A protein surface crowded with glutamates and arginines poses an awkward problem: opposite charges sit close together, and a binder must compensate for the water it strips from each. The helical site considered here, on the Arabidopsis thaliana glutathione S-transferase TCHQD, is such a surface. All structures and binding effects described, however plausible, are computed and not measured.

The target sequence: MQLYHHPYSIDSQRVRLALEEKGIDYTSYHVNPITGKHMDPSFFRMNPNAKLPVFRNGSHIILDTIEIIEYLERIAEVSSGIEDATFNREVVEWMRKIREWESKLFTLAHIPDNRRLYVSKFLRMVVIARMAESPDLASAYHRKLREAYDTEDKLKDPGALRRSKDHLLRLLDEVETKLEGTTYLAGNEFSMADVMLIPVLARLSLLDLEEEYISSRKNLAEYWALVRRRPSYKKVIGRYFNGWRKYATLVKTWMFVRVRSLLRKY

The starting binder, a nanobody: QVQLQESGGGLVQPGGSLRLSCAASGFTFSSYAMSWVRQAPGEGREWVSSISGSGGSTYYADSVKGRFTIARDNVKNTLYLLMDSLKSDDTAVYYCARDYRYTGSYDEYFDYWGQGTQVTVSS

Predicted structure:
Amino acid sequence: MQLYHHPYSIDSQRVRLALEEKGIDYTSYHVNPITGKHMDPSFFRMNPNAKLPVFRNGSHIILDTIEIIEYLERIAEVSSGIEDATFNREVVEWMRKIREWESKLFTLAHIPDNRRLYVSKFLRMVVIARMAESPDLASAYHRKLREAYDTEDKLKDPGALRRSKDHLLRLLDEVETKLEGTTYLAGNEFSMADVMLIPVLARLSLLDLEEEYISSRKNLAEYWALVRRRPSYKKVIGRYFNGWRKYATLVKTWMFVRVRSLLRKY
Amino acid sequence: QVQLQESGGGLVQPGGSLRLSCAASGFTFSSYAMSWVRQAPGEGREWVSSISGSGGSTYYADSVKGRFTIARDNVKNTLYLLMDSLKSDDTAVYYCARDYRYTGSYDEYFDYWGQGTQVTVSS
């Protein structure tokens, strides 16, 4: 089993948490989307949406986060002969609800415009170069270019940003209420619902938003402290939120983008 | 209110083709797996095919594999079943069902059903 992902991608973190909590061995391939490597023709043929993560088991390729998690549930059931009782209707409904929050727009709105625009320009030039290199994929690359412009337009819309924030607040309020009665989101045992939520909370921590969104909610704050103690969290998220690794990742990404831009080698 | 409405059934000769449609409303269609289930006269319900919410994964019963194609249009909120090489054994009422799981699976996961559409393959 192979996973193409990036350690700071919310959906990548969700799939990796699921794999670690289930004790499933996999091969990890890092693909940094800021460098445009997810747009390389070989990766793009396997993944025409150019989104992370990409899960592969032999010839079977799965691109959707919830589909990957449900596939992992089926593999665990077949190998053990036992259906996991913690993967039930309530868990699936929580997973669906948490997925509906638009994290990309929210994240981009908290990044300085000059940094965002510089990277956005670089990625557009990468797409244009790939269109020229692979004419058979040109319409798919053109679609990705259009999506990049659509995202930039949404960032200019204060209504879209407000709706994303309001959605997150409603979600976290609902979680806060649920956690009054249970240790974890879908009961007193850790489940795939928690796997979907934890990376949202980690993103808020990464953006220095814990006080506003997490600490203001007593049950959620206790939950956040609890889940960070899990070995899966430490391996998948905690290791990469260490300042040295975060700094090293930023320096490597910045150097790559700068060198490729200066050499015009997109 | 969740509503599922099938159409496209009818009488067809053996070896013929039909396309069934299921119009969905009252929920976020793309967030749910969908299935076709059929019931022949005097028989129990038989699962036919399922499709994930994204449309990325499809599943078929062995009895229809290679002959039937499930598809969905998440813009029009419509589920389809393309039936080719029809046999008399395919004669049944065909139901559209919403699966509460994202990828779809077995009967016990269906929470809403349509009224059904009759498919008759002449003997």

Numbering runs sequentially along each chain, not by an antibody scheme. Replacements are always in the binder, whose binding loops are CDR1, CDR2 and CDR3. Each variant is compared with its parent, the best design so far.

## Variant 1: positions 54 and 103

What comes of changing serine 54 to tyrosine in CDR2 and threonine 103 to serine in CDR3, when the starting design has no dependable placement on the target?

The variant scores as poorly as the parent and is set aside. Its own placement is uncertain too.

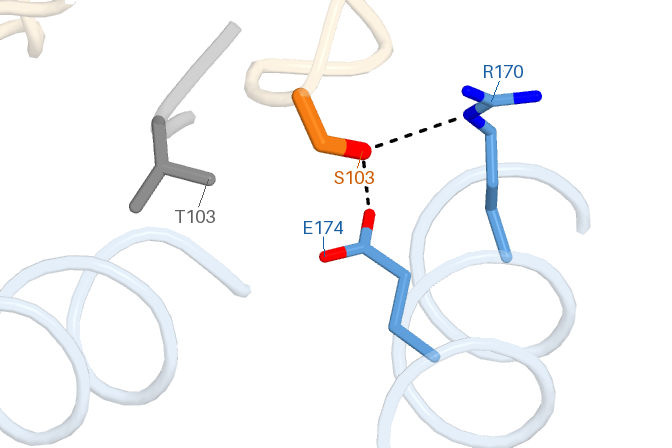
Threonine 103 to serine near target Arg170 and Glu174, with the parent overlaid on the new pose; the old side chain is gray, the new one orange and target residues blue. These views use one predicted model apiece and draw its polar contacts as dashes; the text follows the consensus of the predictions, so the two can differ.

## Variant 2: positions 57 and 103

Does serine 57 to tyrosine in CDR2, again with threonine 103 to serine, make a difference? Neither old residue has an identifiable partner.

Predicted binding stays just as poor, and the parent remains. Tyrosine offers more surface than serine, but no reliable binding arrangement emerges.

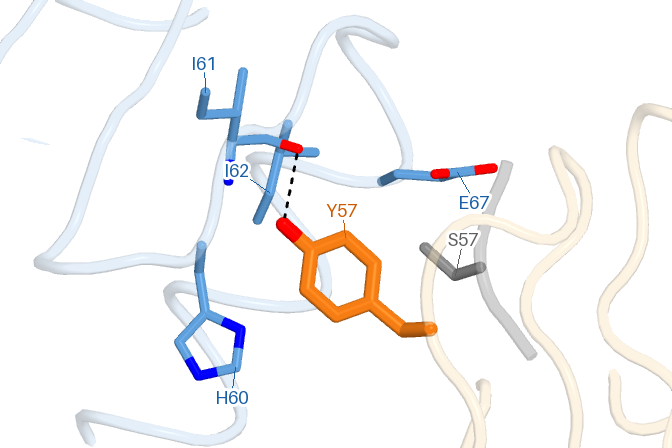
Serine 57 to tyrosine, with target His60, Ile61, Ile62 and Glu67.

## Variant 3: positions 54 and 103 again

What if threonine 103 to serine comes with serine 54 to arginine, adding a positive charge to the same unplaced parent?

This pair also scores level with the parent and is dropped. Alongside Ser103, neither a ring nor a cation at position 54 settles the model.

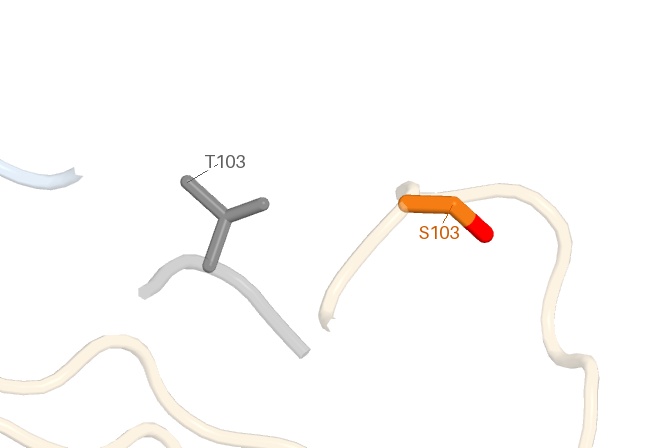
Threonine 103 to serine, with the parent overlaid on the new pose and no target residue within drawing range.

## Variant 4: positions 103 and 107

How does threonine 103 to serine fare with aspartate 107 to arginine, both at CDR3 positions without established contacts?

The variant scores above the parent and takes its place. Its position on the target is still doubtful, so contacts cannot explain the gain. Reversing a negative charge might suit the site's glutamates, but neither replacement is tested alone.

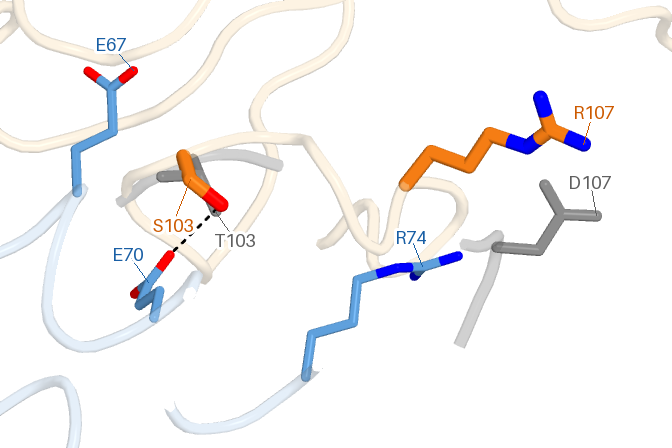
Threonine 103 to serine and aspartate 107 to arginine, with target Glu67, Glu70 and Arg74.

## Variant 5: positions 105 and 107

What follows from serine 105 to glutamate and arginine 107 to aspartate, two CDR3 residues whose partners are undetermined?

The result is predicted to bind worse, and the parent stays. A more acidic loop may be repelled by target glutamates, though there is no trustworthy complex to check this against.

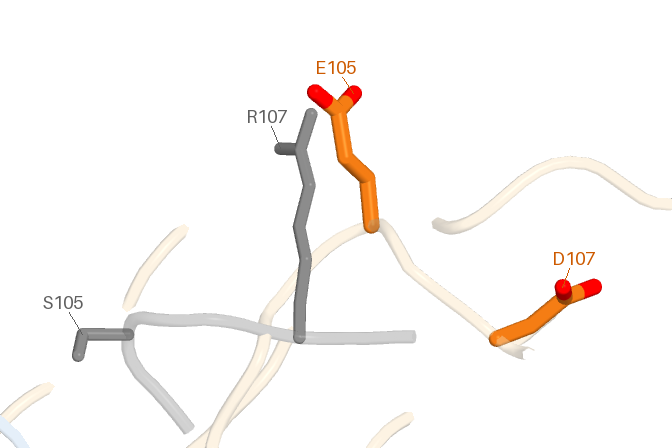
Serine 105 to glutamate and arginine 107 to aspartate, with the parent overlaid on the new pose and no target residue within drawing range.

## Variant 6: positions 57, 105 and 107

With the parent's contacts still unknown, what do serine 57 to tyrosine, serine 105 to glutamate and arginine 107 to lysine do?

They score below the parent and are discarded, again without a clear placement. Position 107 stays positive this time, so suspicion falls on Glu105, shared with the previous variant but never isolated.

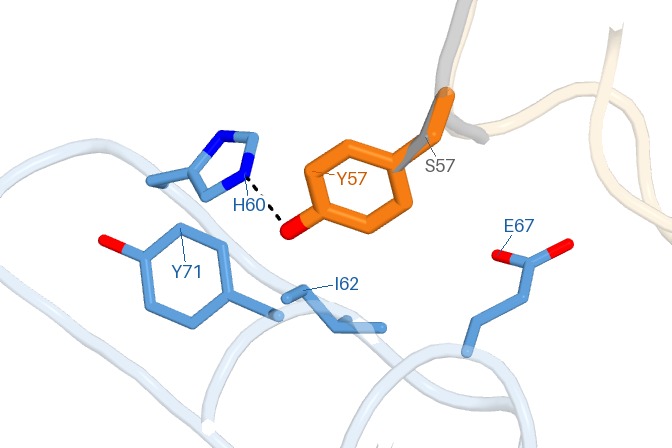
Serine 57 to tyrosine near target His60, Ile62, Glu67 and Tyr71, with the parent overlaid on the new pose.

## Variant 7: positions 53, 105, 107 and 108

How does that same parent respond to glycine 53 to serine in CDR2, plus serine 105 to tyrosine, arginine 107 to lysine and glutamate 108 to proline in CDR3?

The variant is predicted to bind better and becomes the parent. The modelled complex is now well defined. Ser53 hydrogen-bonds to target Glu67 through backbone and side chain, and Tyr105 rests against target Tyr71 and Arg74. Lys107 only grazes target Asp84, while Pro108 has no lasting partner. A hydroxyl for a carboxylate and a ring beside an arginine are plausible sources of the gain, but the credit belongs to the set.

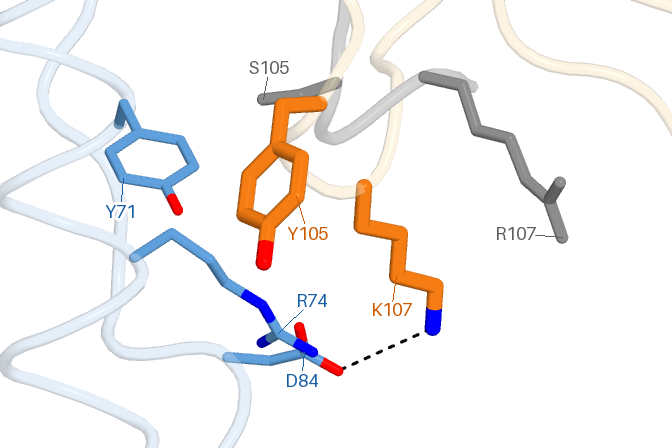
Serine 105 to tyrosine and arginine 107 to lysine, with target Tyr71, Arg74 and Asp84.

## Variant 8: positions 52, 101, 102 and 106

What is the effect of serine 52 to asparagine, arginine 101 to isoleucine, tyrosine 102 to tryptophan and tyrosine 106 to arginine? In CDR2, Ser52 hydrogen-bonds to target Glu67. In CDR3, Arg101 brushes target Glu70, Tyr102 lies against target Ile66, Glu70 and Arg96, and Tyr106 leans on target Arg74.

The variant scores far below the parent and is dropped. It no longer has a definite placement. Arg106 may repel target Arg74, or the larger residues at 52 and 102 may not fit.

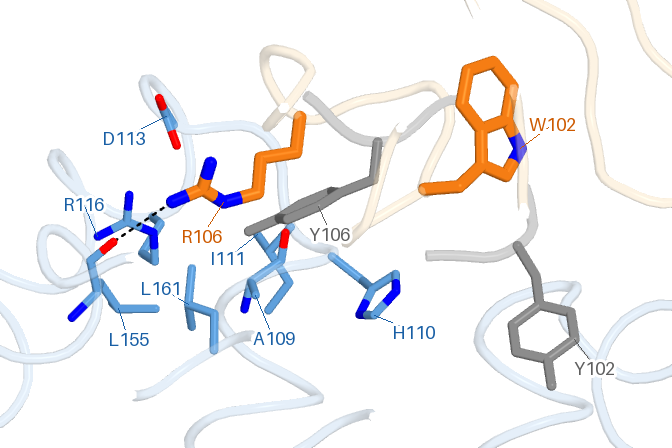
Tyrosine 106 to arginine and tyrosine 102 to tryptophan, with the parent overlaid on the new pose and target residues including His110, Ile111, Asp113 and Arg116.

## Variant 9: position 112

Does tyrosine 112 to serine matter, given that this CDR3 residue makes no consistent contact with the target?

Alone, it is predicted to bind far worse and is not kept. The placement becomes unreliable, which direct contacts do not explain. The ring may support the loop's shape in this particular parent.

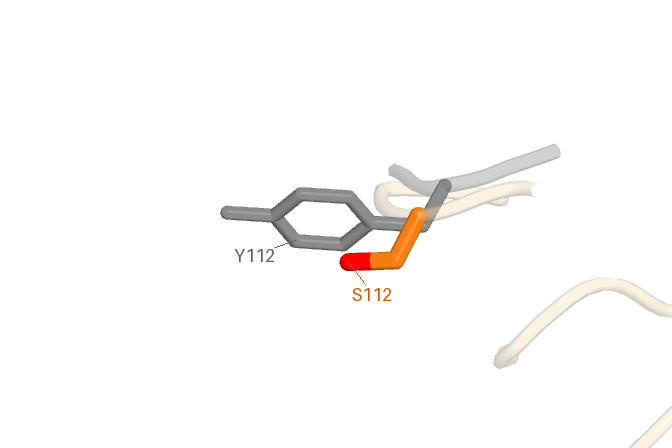
Tyrosine 112 to serine, with no target residue within drawing range.

## Variant 10: positions 35, 100, 104, 106 and 112

What happens when serine 35 to asparagine in CDR1 joins tyrosine 100 to tryptophan, glycine 104 to serine, tyrosine 106 to tryptophan and tyrosine 112 to serine in CDR3? Tyr100 touches target Arg89 and Val92, Tyr106 touches target Arg74, and the others have no regular partners.

This variant scores far above the parent, and all five replacements go forward. Trp100 keeps the old contacts, including a backbone hydrogen bond to target Arg96, and adds target Asn88. Trp106 spreads over target Glu70 and Arg74 and hydrogen-bonds to target Glu77. The other three still make no steady contact.

The broader rings plausibly outweigh some costs: binder Arg98 nears target Arg89, and Tyr102 loses its packing against target Glu70 and hydrogen bond to target Arg96. No replacement is isolated, but Ser112, damaging alone, is evidently tolerated in this company.

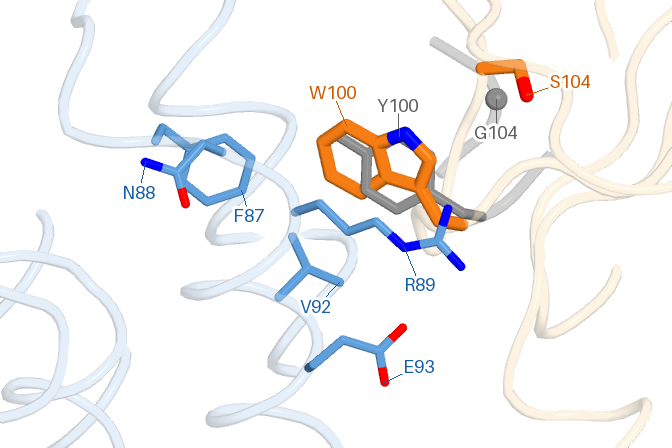
Tyrosine 100 to tryptophan and glycine 104 to serine, with target Phe87, Asn88, Arg89, Val92 and Glu93.

## Variant 11: positions 50, 57 and 109

What about serine 50 to tyrosine and serine 57 to threonine in CDR2, with tyrosine 109 to glutamate in CDR3? None of the old residues holds a target contact.

Predicted binding is far worse, so the parent stands. Of the new residues, only Thr57 reaches the target, skimming Glu67. Ser53 loses its backbone hydrogen bond to that glutamate, although Ser103 gains contact with it and Ser104 bonds to target Glu70. Added bulk in CDR2 may shift the loop unfavorably.

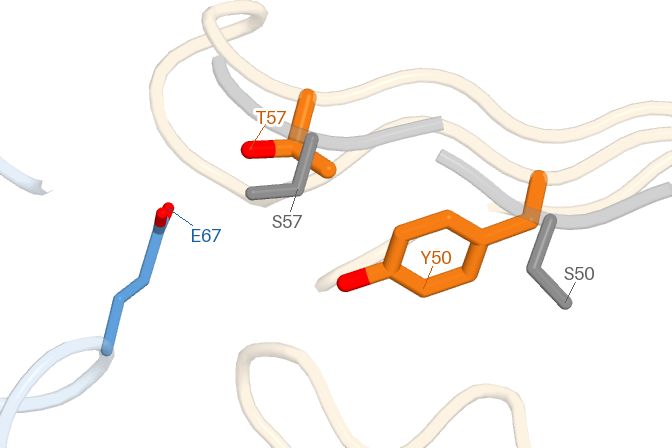
Serine 57 to threonine and serine 50 to tyrosine, with target Glu67.

## Variant 12: position 111

Asp111 in CDR3 sits against target Arg89 and forms a salt bridge with it. What does aspartate 111 to glutamate do?

The variant falls far below the parent and is rejected, with no credible placement left. Since the charge is unchanged, the extra methylene group probably upsets the local geometry.

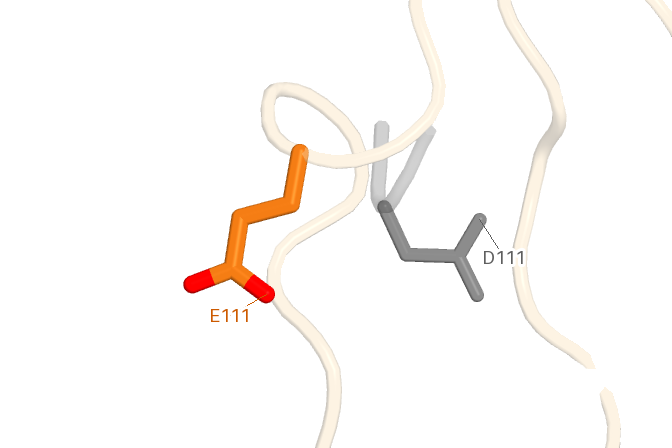
Aspartate 111 to glutamate, with the parent overlaid on the new pose and no target residue within drawing range.

## Variant 13: positions 102, 104 and 109

How do tyrosine 102 to phenylalanine, serine 104 to asparagine and tyrosine 109 to glutamate combine? Only Tyr102 consistently touches the target, at Ile66, Val92 and Arg96, with a backbone hydrogen bond to Glu70.

The combination scores above the parent and succeeds it. Phe102 retains those contacts and adds target Arg99, while Asn104 finds no stable partner. Glu109 forms a salt bridge with target Arg89 as Asp111 loses its own, and binder Arg98 no longer crowds that arginine. Thr28 gains a hydrogen bond to target Glu100, and Ser103 settles against target Glu70.

Better charge balance around target Arg89 may contribute. Glu109 also appears in variant 11 without this bridge, so its role seems to depend on its surroundings.

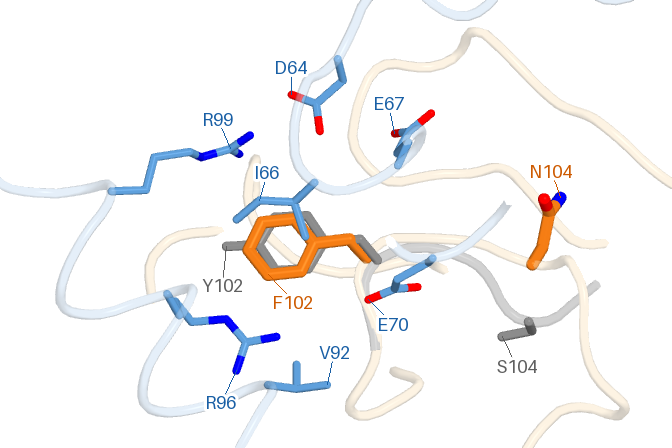
Tyrosine 102 to phenylalanine and serine 104 to asparagine, with target residues including Ile66, Glu70, Val92, Arg96 and Arg99.

## Variant 14: positions 31 and 106

What results from serine 31 to glutamate and tryptophan 106 to glutamate? Ser31 in CDR1 contacts target Arg96, while Trp106 covers target Glu70, Glu73, Arg74 and Phe87 and bonds to target Glu77.

The variant is predicted to bind far worse and is abandoned. Salt bridges do form, from Glu31 to target Arg96 and from Glu106 to target Arg74. However, the tryptophan's other contacts vanish, and Glu31 approaches target Glu100, which loses its bond to binder Thr28. The ion pairs apparently cannot repay the lost coverage and added repulsion.

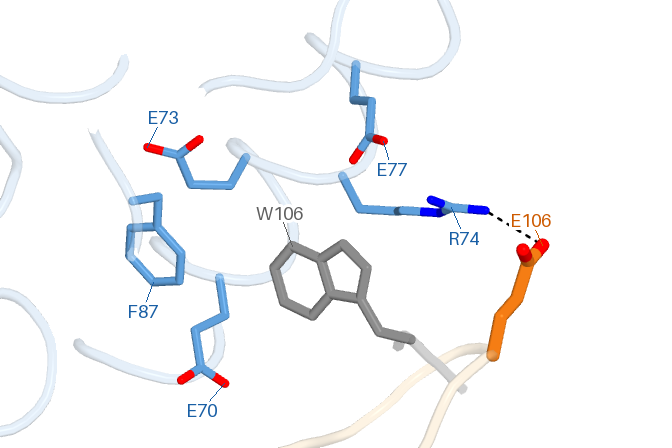
Tryptophan 106 to glutamate, with target Glu70, Glu73, Arg74, Glu77 and Phe87.

## Variant 15: positions 52, 102 and 105

Where do serine 52 to lysine, phenylalanine 102 to tryptophan and tyrosine 105 to glutamate lead? Ser52 bonds to target Glu67, Phe102 sits among target Ile66, Val92, Arg96 and Arg99, and Tyr105 lies along target Glu70, Tyr71 and Arg74.

They score far below the parent, which is retained. The complex is too uncertain to show new contacts. Crowding at 52 or 102 would echo variant 8, and an unwelcome acid at 105 would echo variants 5 and 6, but these causes cannot be separated.

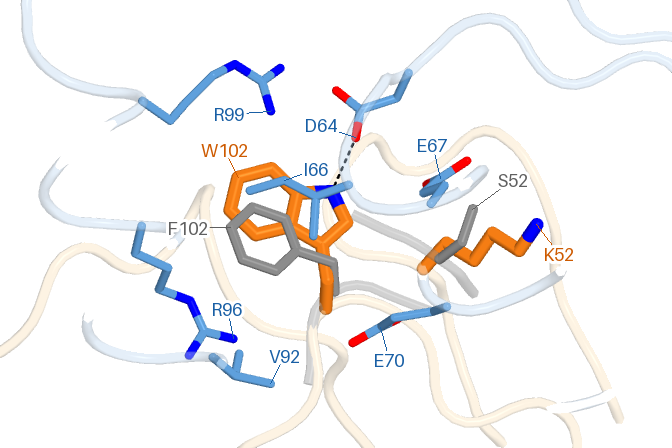
Phenylalanine 102 to tryptophan and serine 52 to lysine, with target residues including Ile66, Glu67, Val92 and Arg96.

## Variant 16: positions 57 and 102

What changes with serine 57 to histidine and phenylalanine 102 to tyrosine? Ser57 lacks a regular partner, and Phe102 has the contacts just described.

The variant scores about the same as the parent and is not adopted. His57 meets target His60 and Ile62 and hydrogen-bonds to the backbone of target Ile61. Tyr105 trades target Glu70 for His60, and Tyr102 lacks the contact with target Arg99. Gains and losses may cancel, or each may matter little.

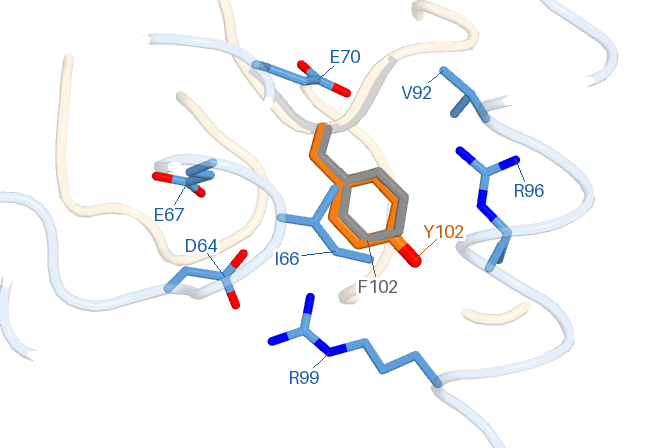
Phenylalanine 102 to tyrosine, with target residues including Ile66, Glu70, Val92, Arg96 and Arg99.

## What the target asks of a binder

Variant 13 is the best overall, predicted to bind far better than the starting design through a confidently modelled interface.

Its sequence: QVQLQESGGGLVQPGGSLRLSCAASGFTFSSYAMNWVRQAPGEGREWVSSISSSGGSTYYADSVKGRFTIARDNVKNTLYLLMDSLKSDDTAVYYCARDWRFSNYWKPEFDSWGQGTQVTVSS

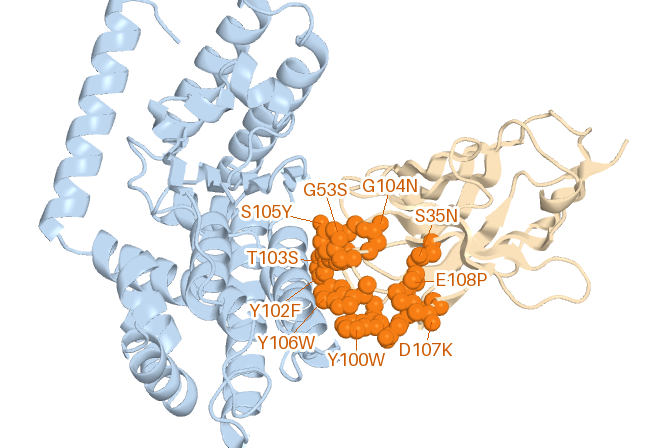
The final complex, with the target pale blue, the binder pale orange and side chains that differ from the start as orange spheres.

The predictions favor a CDR3 that lays aromatic rings across the target's charged and nonpolar side chains. Trp100 covers target Asn88, Arg89 and Val92, and Phe102 fits among target Ile66, Val92, Arg96 and Arg99, where tyrosine also appears acceptable. Tyr105 and Trp106 share target Arg74, with the tryptophan also bonding to target Glu77.

Small hydroxyl-bearing residues suit the other glutamates: Ser52, Ser53 and Ser54 bond to target Glu67, Ser103 to target Glu70, and Thr28 to target Glu100. Ser31 and Tyr32 rest on target Arg96. Near target Arg89, the favored design has glutamate at 109 and keeps the shorter aspartate at 111.

The predictions disfavor lengthening Asp111. They also count against charged residues in place of the rings at 105 and 106, tryptophan at 102, and larger residues at 50 or 52, although these were tried only in combinations. On this surface, broad aromatic contact appears worth keeping even where a salt bridge could take its place.